# Nanobody substitutions against an arthropod L-dopachrome isomerase

This site on L-dopachrome isomerase is built mostly from loops, where exposed backbone and polar side chains lie beside hydrophobic ones. A binder has to cover the nonpolar surface while replacing the hydrogen bonds that buried polar groups would otherwise make with water.

Target sequence: MPVLTVNTNVPADRIPADFLETSSKIVADTLGKPISYVMVHIAAGQQMSFAGDRATPCANCTLSSIGCISASQNKKTSKAISDLLDSKLAIPSDRMYINFVDLQPCNVGFNGSTF

Starting nanobody (VHH): QVQLVESGGGLVQAGGSLRLSCAASGRTSDLLVMGWFRQAQGKEREFVATIDLSVDYRYYTNSVKGRFTISRDDATNTVYLQMNSLKPEDTAIYYCAAMLKGNIGPFNDPASYDYWGQGTQVTVSS

Modelled complex:
Amino acid sequence: MPVLTVNTNVPADRIPADFLETSSKIVADTLGKPISYVMVHIAAGQQMSFAGDRATPCANCTLSSIGCISASQNKKTSKAISDLLDSKLAIPSDRMYINFVDLQPCNVGFNGSTF
Amino acid sequence: QVQLVESGGGLVQAGGSLRLSCAASGRTSDLLVMGWFRQAQGKEREFVATIDLSVDYRYYTNSVKGRFTISRDDATNTVYLQMNSLKPEDTAIYYCAAMLKGNIGPFNDPASYDYWGQGTQVTVSS
Repeated sequence: MPVLTVNTNVPADRIPADFLETSSKIVADTLGKPISYVMVHIAAGQQMSFAGDRATPCANCTLSSIGCISASQNKKTSKAISDLLDSKLAIPSDRMYINFVDLQPCNVGFNGSTF
Repeated sequence: QVQLVESGGGLVQAGGSLRLSCAASGRTSDLLVMGWFRQAQGKEREFVATIDLSVDYRYYTNSVKGRFTISRDDATNTVYLQMNSLKPEDTAIYYCAAMLKGNIGPFNDPASYDYWGQGTQVTVSS
């Protein structure tokens, strides 16, 4: 249900073994969503640039959710995800974007149906 | 349908311990999350602790971290709240709650829960 997608130029061999687990917990705790509905996807080693710089770590992220997307919540979620990516992947907080997407239940397919 | 029955409340001195139980019956395989809320006199119902039943992942409100432990016994469909180092401010009616699979609401919002128990009083004297 909540889905965090991270695209980064950080090489795959620098992604901690527990990154997916750690990220899932942070998403669940920050949004107040059951962790069993959380998906995290990371695409490492990608060709990316930020401010014309292709070498310094950066990330293009999306957090989609059915609810828990609002001006005040997004500030908390942005802080949590930025701290995670900085501490675990050494991505500076000013070299990432997070796109927040509020989804309607009828626009999310799951288990052969929608929500 | 799911029915929830709490037990284990009572009067205890500050610093003491209580263990609350919530027995679930009915279509319990349809449950995603079970947990505990509390309501002190004159206050709104507030989140205490929940457990995600599929992965045994636990969530606590900050004021109870390190003092309360939520656990479960799948054989008896029972969730427990072990409350240690009790304080007078823990005095409240404690409610068991359950959320169905497919529910999209936050686990810390009472409005997200489909089933509720009757409540059990916990009173902590100084």

All structures and binding effects here come from computer modelling, not from measurement. Residues are numbered sequentially along each chain, not by an antibody scheme. Each mutant is made from the parent, the best design at that point.

At the start, binder Leu32 and Val33 in CDR1 rest against target Pro34. In CDR2, Asp52, Tyr57 and Tyr59 engage a patch around target Asp29, Ile35 and Ser36. CDR3 follows the target loop from Gly32 to Tyr37 and reaches target Ile66, Cys68 and Phe115.

1. The p.Asp52Thr + p.Ile104Phe mutant's predicted grip on the target is far looser than the parent's. In the parent, Asp52 hydrogen-bonds to the backbone of target Ile35 and Ser36 and to the Ser36 side chain, while binder Ile104 nestles against target Ile66, Pro105 and Phe115. Threonine lacks the carboxylate and phenylalanine needs more room, but the mutant cannot be placed reliably, so neither explanation is established. The parent stays.

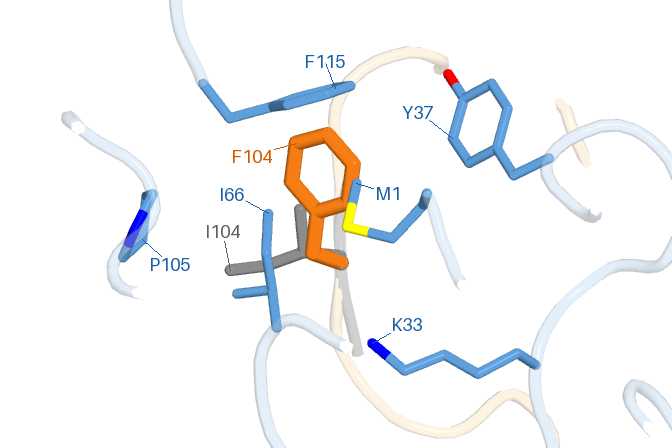
Substitution p.Ile104Phe, overlaid on the parent's pose near target Ile66, Pro105 and Phe115, with the old side chain gray, the new one orange and target residues blue. Here and below, any dashes link polar atoms that lie close in one sampled model; the text follows the consensus of the predictions, so the two can differ.

2. Put simply, p.Tyr59Phe + p.Gly105Tyr is predicted to make this binder stick about as well as before. Without its hydroxyl, binder residue 59 loses a hydrogen bond to the target Ile35 backbone and leans on target Asp29, as binder Tyr57 now also does. In CDR3, Tyr105 only grazes target Lys33 and Pro34, like the glycine before it. The lost bond seems dispensable or compensated. Neither substitution is kept.

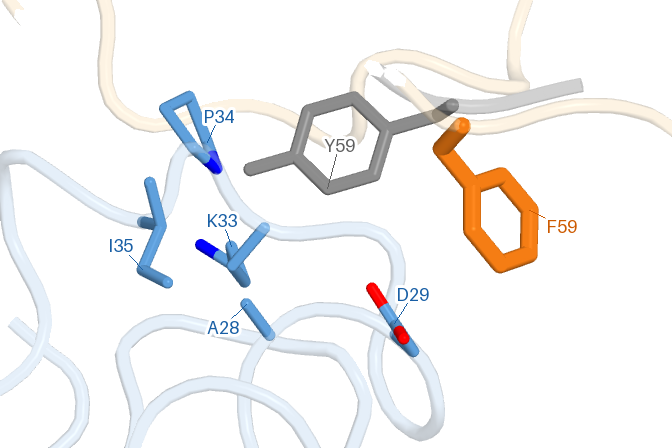
Substitution p.Tyr59Phe beside target Ala28, Asp29 and Ile35.

3. For predicted binding, p.Val33Tyr + p.Gly102Leu is very harmful. The parent's Val33 touches target Pro34, and its Gly102, in CDR3, makes a backbone hydrogen bond to target Tyr37. Both replacements add bulk and may prevent this close approach, although no trustworthy complex emerges to show it. Both are dropped.

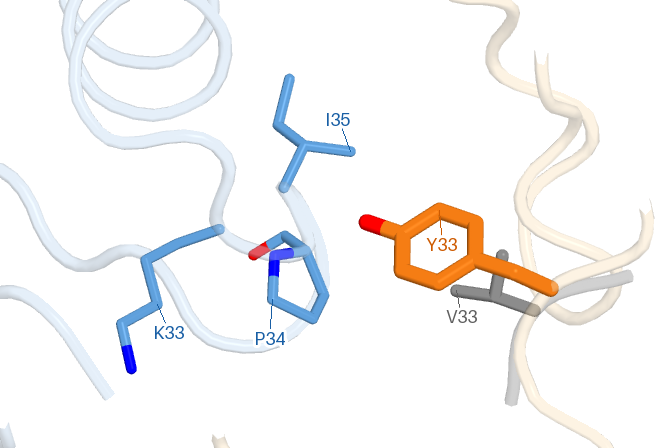
Substitution p.Val33Tyr with target Lys33, Pro34 and Ile35.

4. Compared with the parent, the binder carrying p.Val55Trp + p.Asn103Trp shows a loss of predicted affinity. In CDR2, Val55 only brushes target Ile35, whereas tryptophan spreads over target Glu21, Ile35 and Ser36. CDR3 residue 103 remains at the fringe of target Tyr37. Packing also increases elsewhere, so the contacts do not explain the loss. The parent is unchanged.

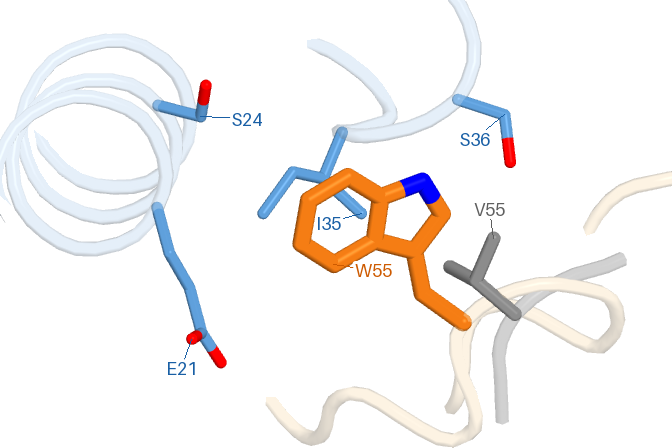
Substitution p.Val55Trp near target Glu21, Ile35 and Ser36.

5. The pair p.Tyr57Gln + p.Lys101Leu leaves the nanobody a much weaker binder in the prediction. The parent's Tyr57 lies against target Lys25 and Ile35 and hydrogen-bonds to target Asp29, while Lys101 in CDR3 hardly reaches target Tyr37. Losing the aromatic ring is the likelier cause, but the substitutions are not separated and the mutant's binding geometry is uncertain. Neither is retained.

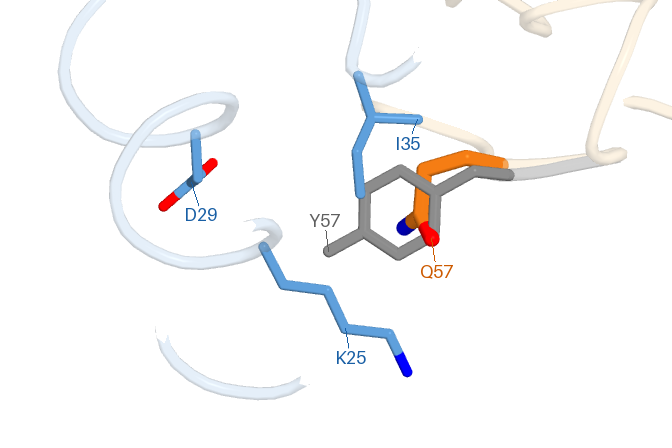
Substitution p.Tyr57Gln among target Lys25, Asp29 and Ile35.

6. The p.Val33Arg + p.Asp52Ala mutant's modelled grip is far looser than before. Alanine cannot make the side-chain hydrogen bonds that binder Asp52 forms with target Ile35 and Ser36. Arginine puts a long, charged chain where valine meets the nonpolar ring of target Pro34. Either could disrupt the interface, and no dependable pose is found. The parent stands.

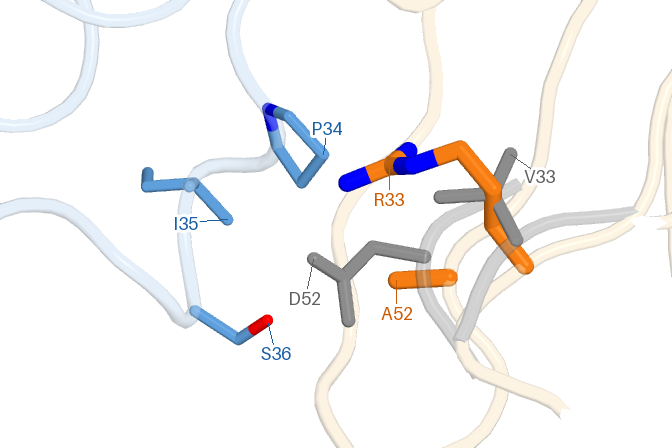
Substitutions p.Val33Arg + p.Asp52Ala, overlaid on the parent's pose by target Pro34, Ile35 and Ser36.

7. Put simply, p.Gly105Ser + p.Phe107Asp is expected to make this binder stick less tightly. In CDR3, Phe107 covers target Gly32, Lys33 and Pro34. Aspartate preserves the backbone-to-backbone hydrogen bond with Gly32 but packs only against Pro34, and binder Ser105 stays peripheral. Binder Tyr59 also loses its bond to target Ile35. Trading a broad ring for a small charged group plausibly costs useful coverage. The mutant is set aside.

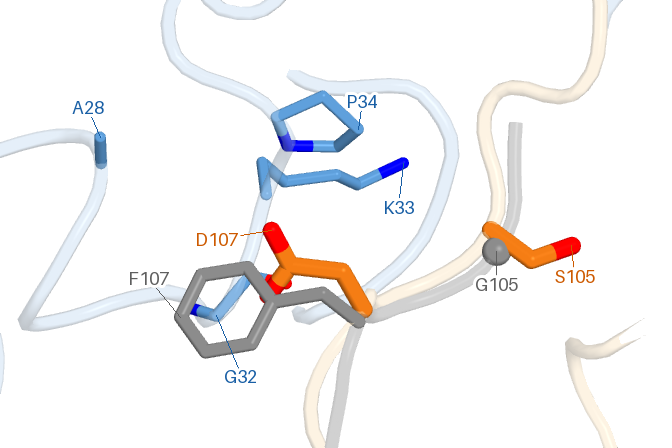
Substitutions p.Gly105Ser + p.Phe107Asp alongside target Gly32, Lys33 and Pro34.

8. For computed binding, p.Val55Pro + p.Ile104Met is essentially inconsequential. Binder Pro55 settles against target Ile35 and Ser36. The flexible Met104 keeps its backbone bond to target Lys33 and its contact with target Ile66 and Phe115, exchanging target Pro105 for Tyr37. Binder Asp52, however, loses its bond to the target Ser36 side chain, so gains and losses may cancel. The parent remains.

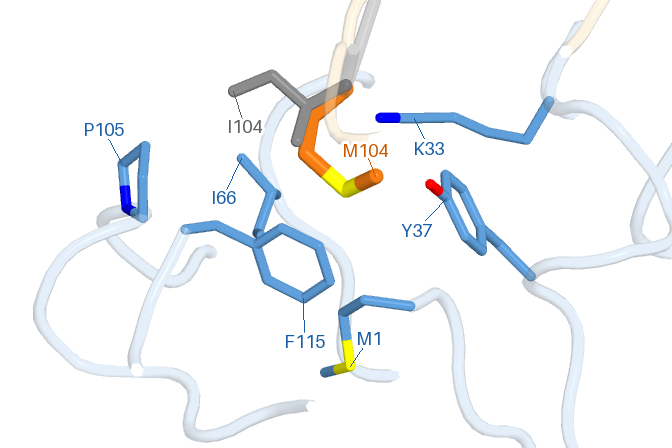
Substitution p.Ile104Met with target Tyr37, Ile66 and Phe115.

9. Compared with the parent, the binder carrying p.Ser54Pro + p.Tyr59Pro shows a gain in predicted affinity. Neither CDR2 proline makes much contact: residue 54 still skims target Ser36, and residue 59 gives up its bond to the target Ile35 backbone. Their neighbours engage more, with binder Asp52 now packing against target Ser36 and binder Val55 against Ile35 and Ser36. Proline restricts the backbone, so one or both may hold CDR2 in a better-fitting shape. This mutant becomes the parent.

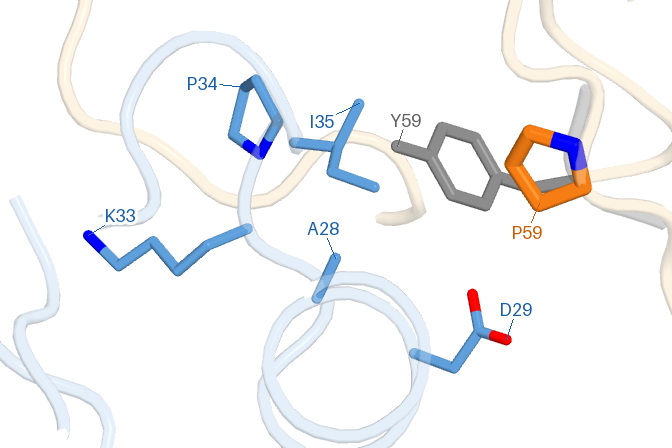
Substitution p.Tyr59Pro near target Ala28, Asp29 and Ile35.

10. The pair p.Asp52Tyr + p.Gly102Tyr leaves a far weaker predicted binder. Large rings replace two small residues that hydrogen-bond to the target loop, Asp52 at target Ile35 and Ser36 and Gly102 at target Tyr37. Crowding and lost bonds are reasonable suspects, though the mutant has no reliable placement. Neither is carried forward.

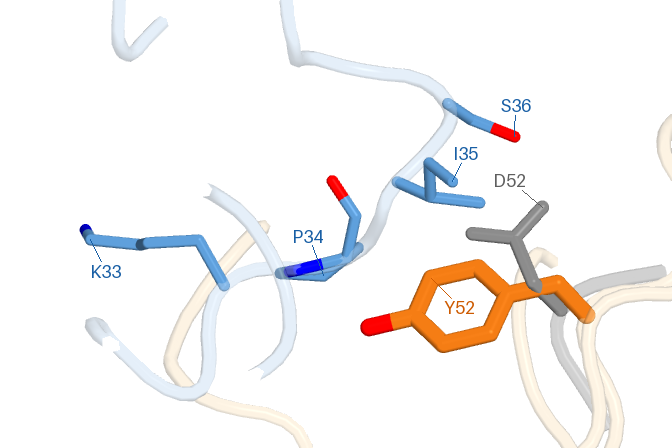
Substitution p.Asp52Tyr, overlaid on the parent's pose beside target Pro34, Ile35 and Ser36.

11. The p.Gly102Ala + p.Asn108His mutant's computed grip is much looser than the parent's. Binder residue 102 loses its backbone hydrogen bond to target Tyr37. Binder Lys101 picks up such a bond and His108 in CDR3 gains contact with target Gly32, without rescuing the design. Even a methyl group at 102 may disturb a turn that depends on glycine, although histidine could share the blame. Both are discarded.

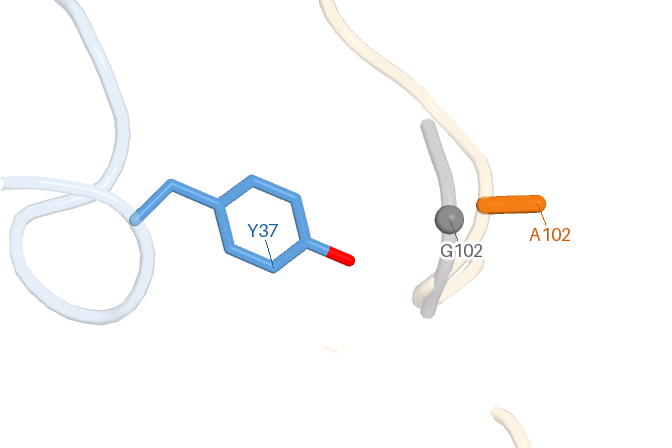
Substitution p.Gly102Ala next to target Tyr37.

12. Put simply, p.Ile104Thr + p.Pro106Thr is predicted to make this binder stick more tightly. Thr104 no longer reaches target Pro105 but retains contact with target Ile66 and Phe115 and the backbone bond to target Lys33. In this parent, CDR3 Pro106 rests on target Gly32, and threonine extends that contact to Lys33. A smaller branched residue at 104 or a freer backbone at 106 may seat the loop better. Both enter the parent.

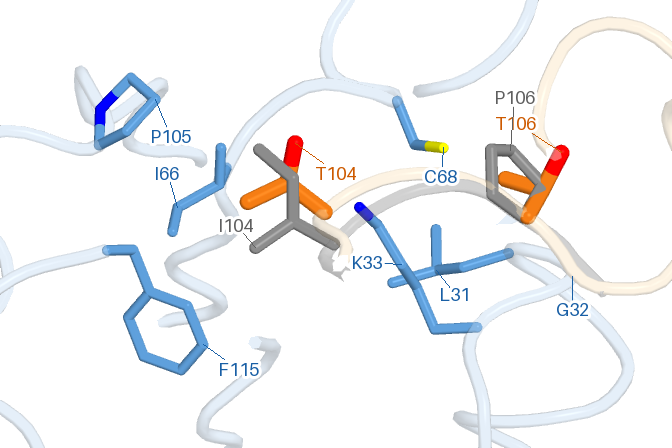
Substitutions p.Ile104Thr + p.Pro106Thr with target Gly32, Lys33, Ile66 and Phe115.

13. For modelled binding, p.Asp52Asn + p.Gly102Ser is severely harmful. Binder Asn52 still hydrogen-bonds to the target Ser36 side chain but loses the backbone of target Ile35 and Ser36. This fits the chemistry, since a carboxylate can accept bonds from neighbouring backbone NH groups more effectively than a neutral amide. Binder Ser102 also lets go of target Tyr37, so the cost cannot be assigned to one position. The parent is kept.

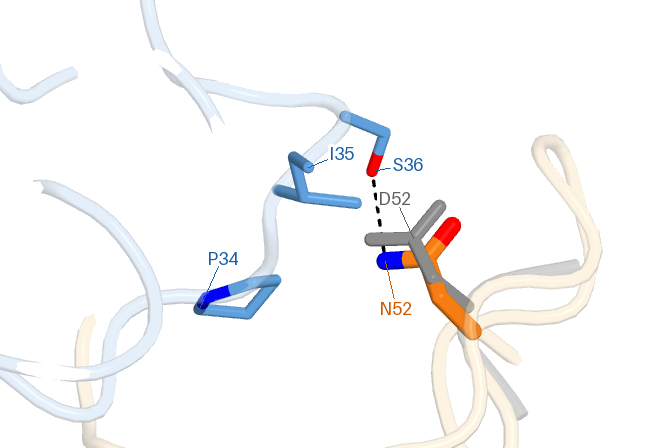
Substitution p.Asp52Asn by target Pro34, Ile35 and Ser36.

14. Compared with the parent, the binder carrying p.Pro59Tyr + p.Thr104Phe shows a loss of computed affinity. Binder Tyr59 regains its bond to the target Ile35 backbone, and Phe104 adds target Pro105 to the contacts threonine makes. These additions do not account for the decline, which might reflect lost proline rigidity or strain around the larger ring. Neither substitution is adopted.

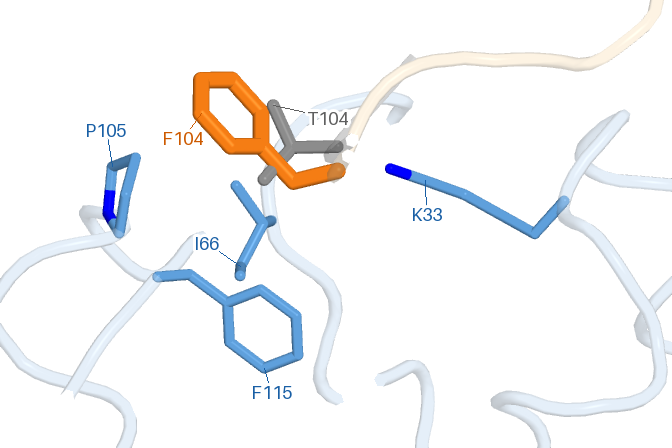
Substitution p.Thr104Phe among target Lys33, Ile66, Pro105 and Phe115.

15. The pair p.Thr106Arg + p.Tyr113Met leaves the nanobody a stronger predicted binder. Arg106 keeps contact with target Gly32 and exchanges target Lys33 for Cys68. CDR3 residue 113 has no persistent target contact before or after. Arginine's long chain may help by spanning two target loops, though an indirect contribution from methionine cannot be excluded. Both pass into the parent.

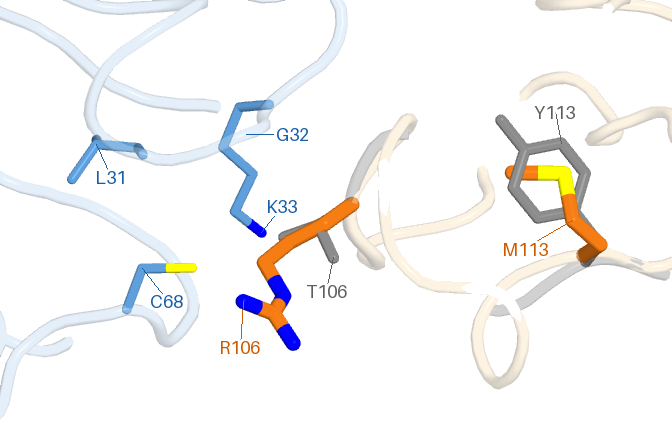
Substitutions p.Thr106Arg + p.Tyr113Met, shown with target Gly32, Lys33 and Cys68.

16. The p.Pro59Lys + p.Arg106Gly mutant's predicted grip is far looser than before. Binder Lys59 forms a salt bridge with target Asp29, which proline scarcely reaches. Binder Gly106, however, loses target Cys68 and most of the contact with target Gly32. The new charge pair apparently cannot offset the loss of arginine, proline or both. The parent is unchanged.

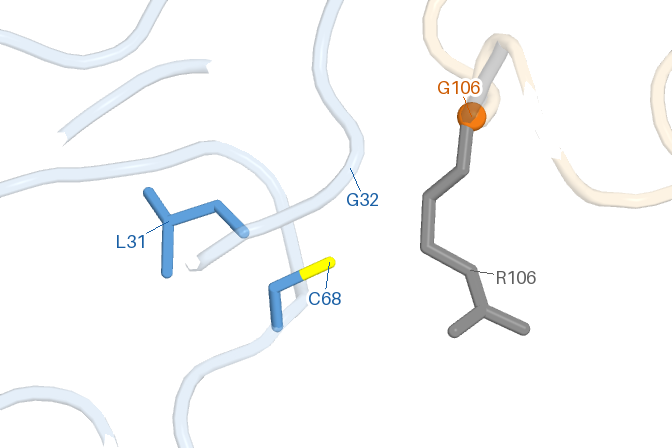
Substitution p.Arg106Gly near target Leu31, Gly32 and Cys68.

17. Put simply, p.Pro54Val + p.Arg106Gly is expected to make this binder stick much less tightly. Binder Val54 gains packing against target Ser36, but Gly106 again abandons target Cys68 and only grazes target Gly32. Two large losses sharing p.Arg106Gly point to that substitution, although each mutant also removes a CDR2 proline. Neither substitution is kept.

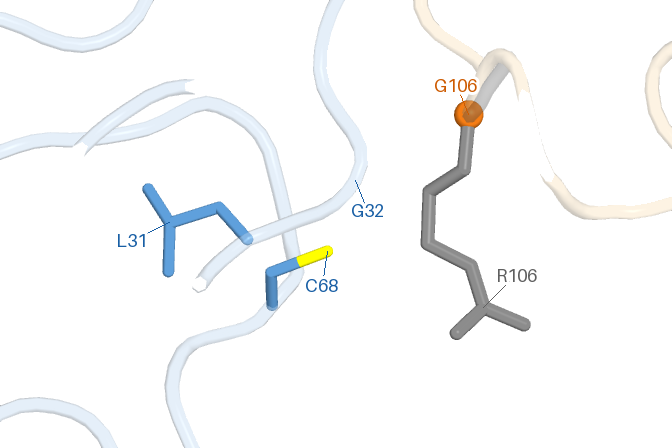
Substitution p.Arg106Gly in this mutant, with target Leu31, Gly32 and Cys68.

The best design overall is mutant 15, which carries p.Ser54Pro + p.Tyr59Pro + p.Ile104Thr + p.Pro106Arg + p.Tyr113Met relative to the start and is predicted to bind far better.

Final sequence: QVQLVESGGGLVQAGGSLRLSCAASGRTSDLLVMGWFRQAQGKEREFVATIDLPVDYRPYTNSVKGRFTISRDDATNTVYLQMNSLKPEDTAIYYCAAMLKGNTGRFNDPASMDYWGQGTQVTVSS

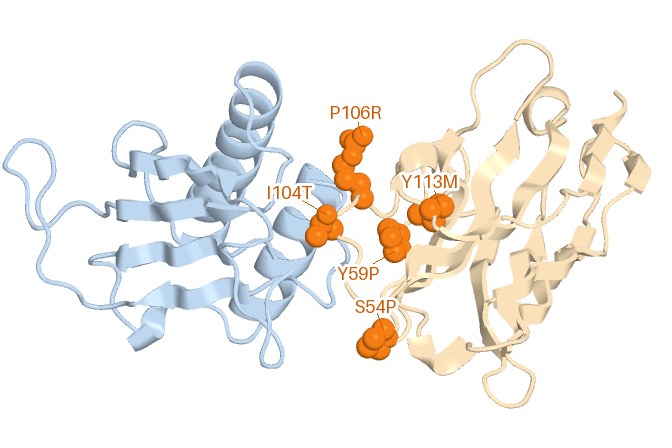
The final complex, with the target pale blue, the binder pale orange and side chains that differ from the start as orange spheres.

The predictions favor a binder that closely follows the target loop from Gly32 to Tyr37. Because substitutions come in pairs, preferences at single positions are inferences. The clearest are a short carboxylate at binder position 52, facing the target Ile35 and Ser36 backbone, and glycine at 102, beside target Tyr37. Every mutant that alters either fares far worse, even with conservative replacements.

Around these, the predictions favor a compact nonpolar residue at binder position 33, aromatic rings at 57 and 107, and prolines at 54 and 59. In CDR3, the preferred combination is a modest side chain such as threonine at 104, against target Ile66 and Phe115, and a long one such as arginine at 106, reaching target Gly32 and Cys68.

They disfavor bulk at binder positions 33, 52 and 102, small polar replacements for the rings at 57 and 107, and glycine at 106. Extra contacts alone are a poor guide, since added tryptophan packing, a restored hydrogen bond and a new salt bridge all appear in mutants with weaker predicted binding.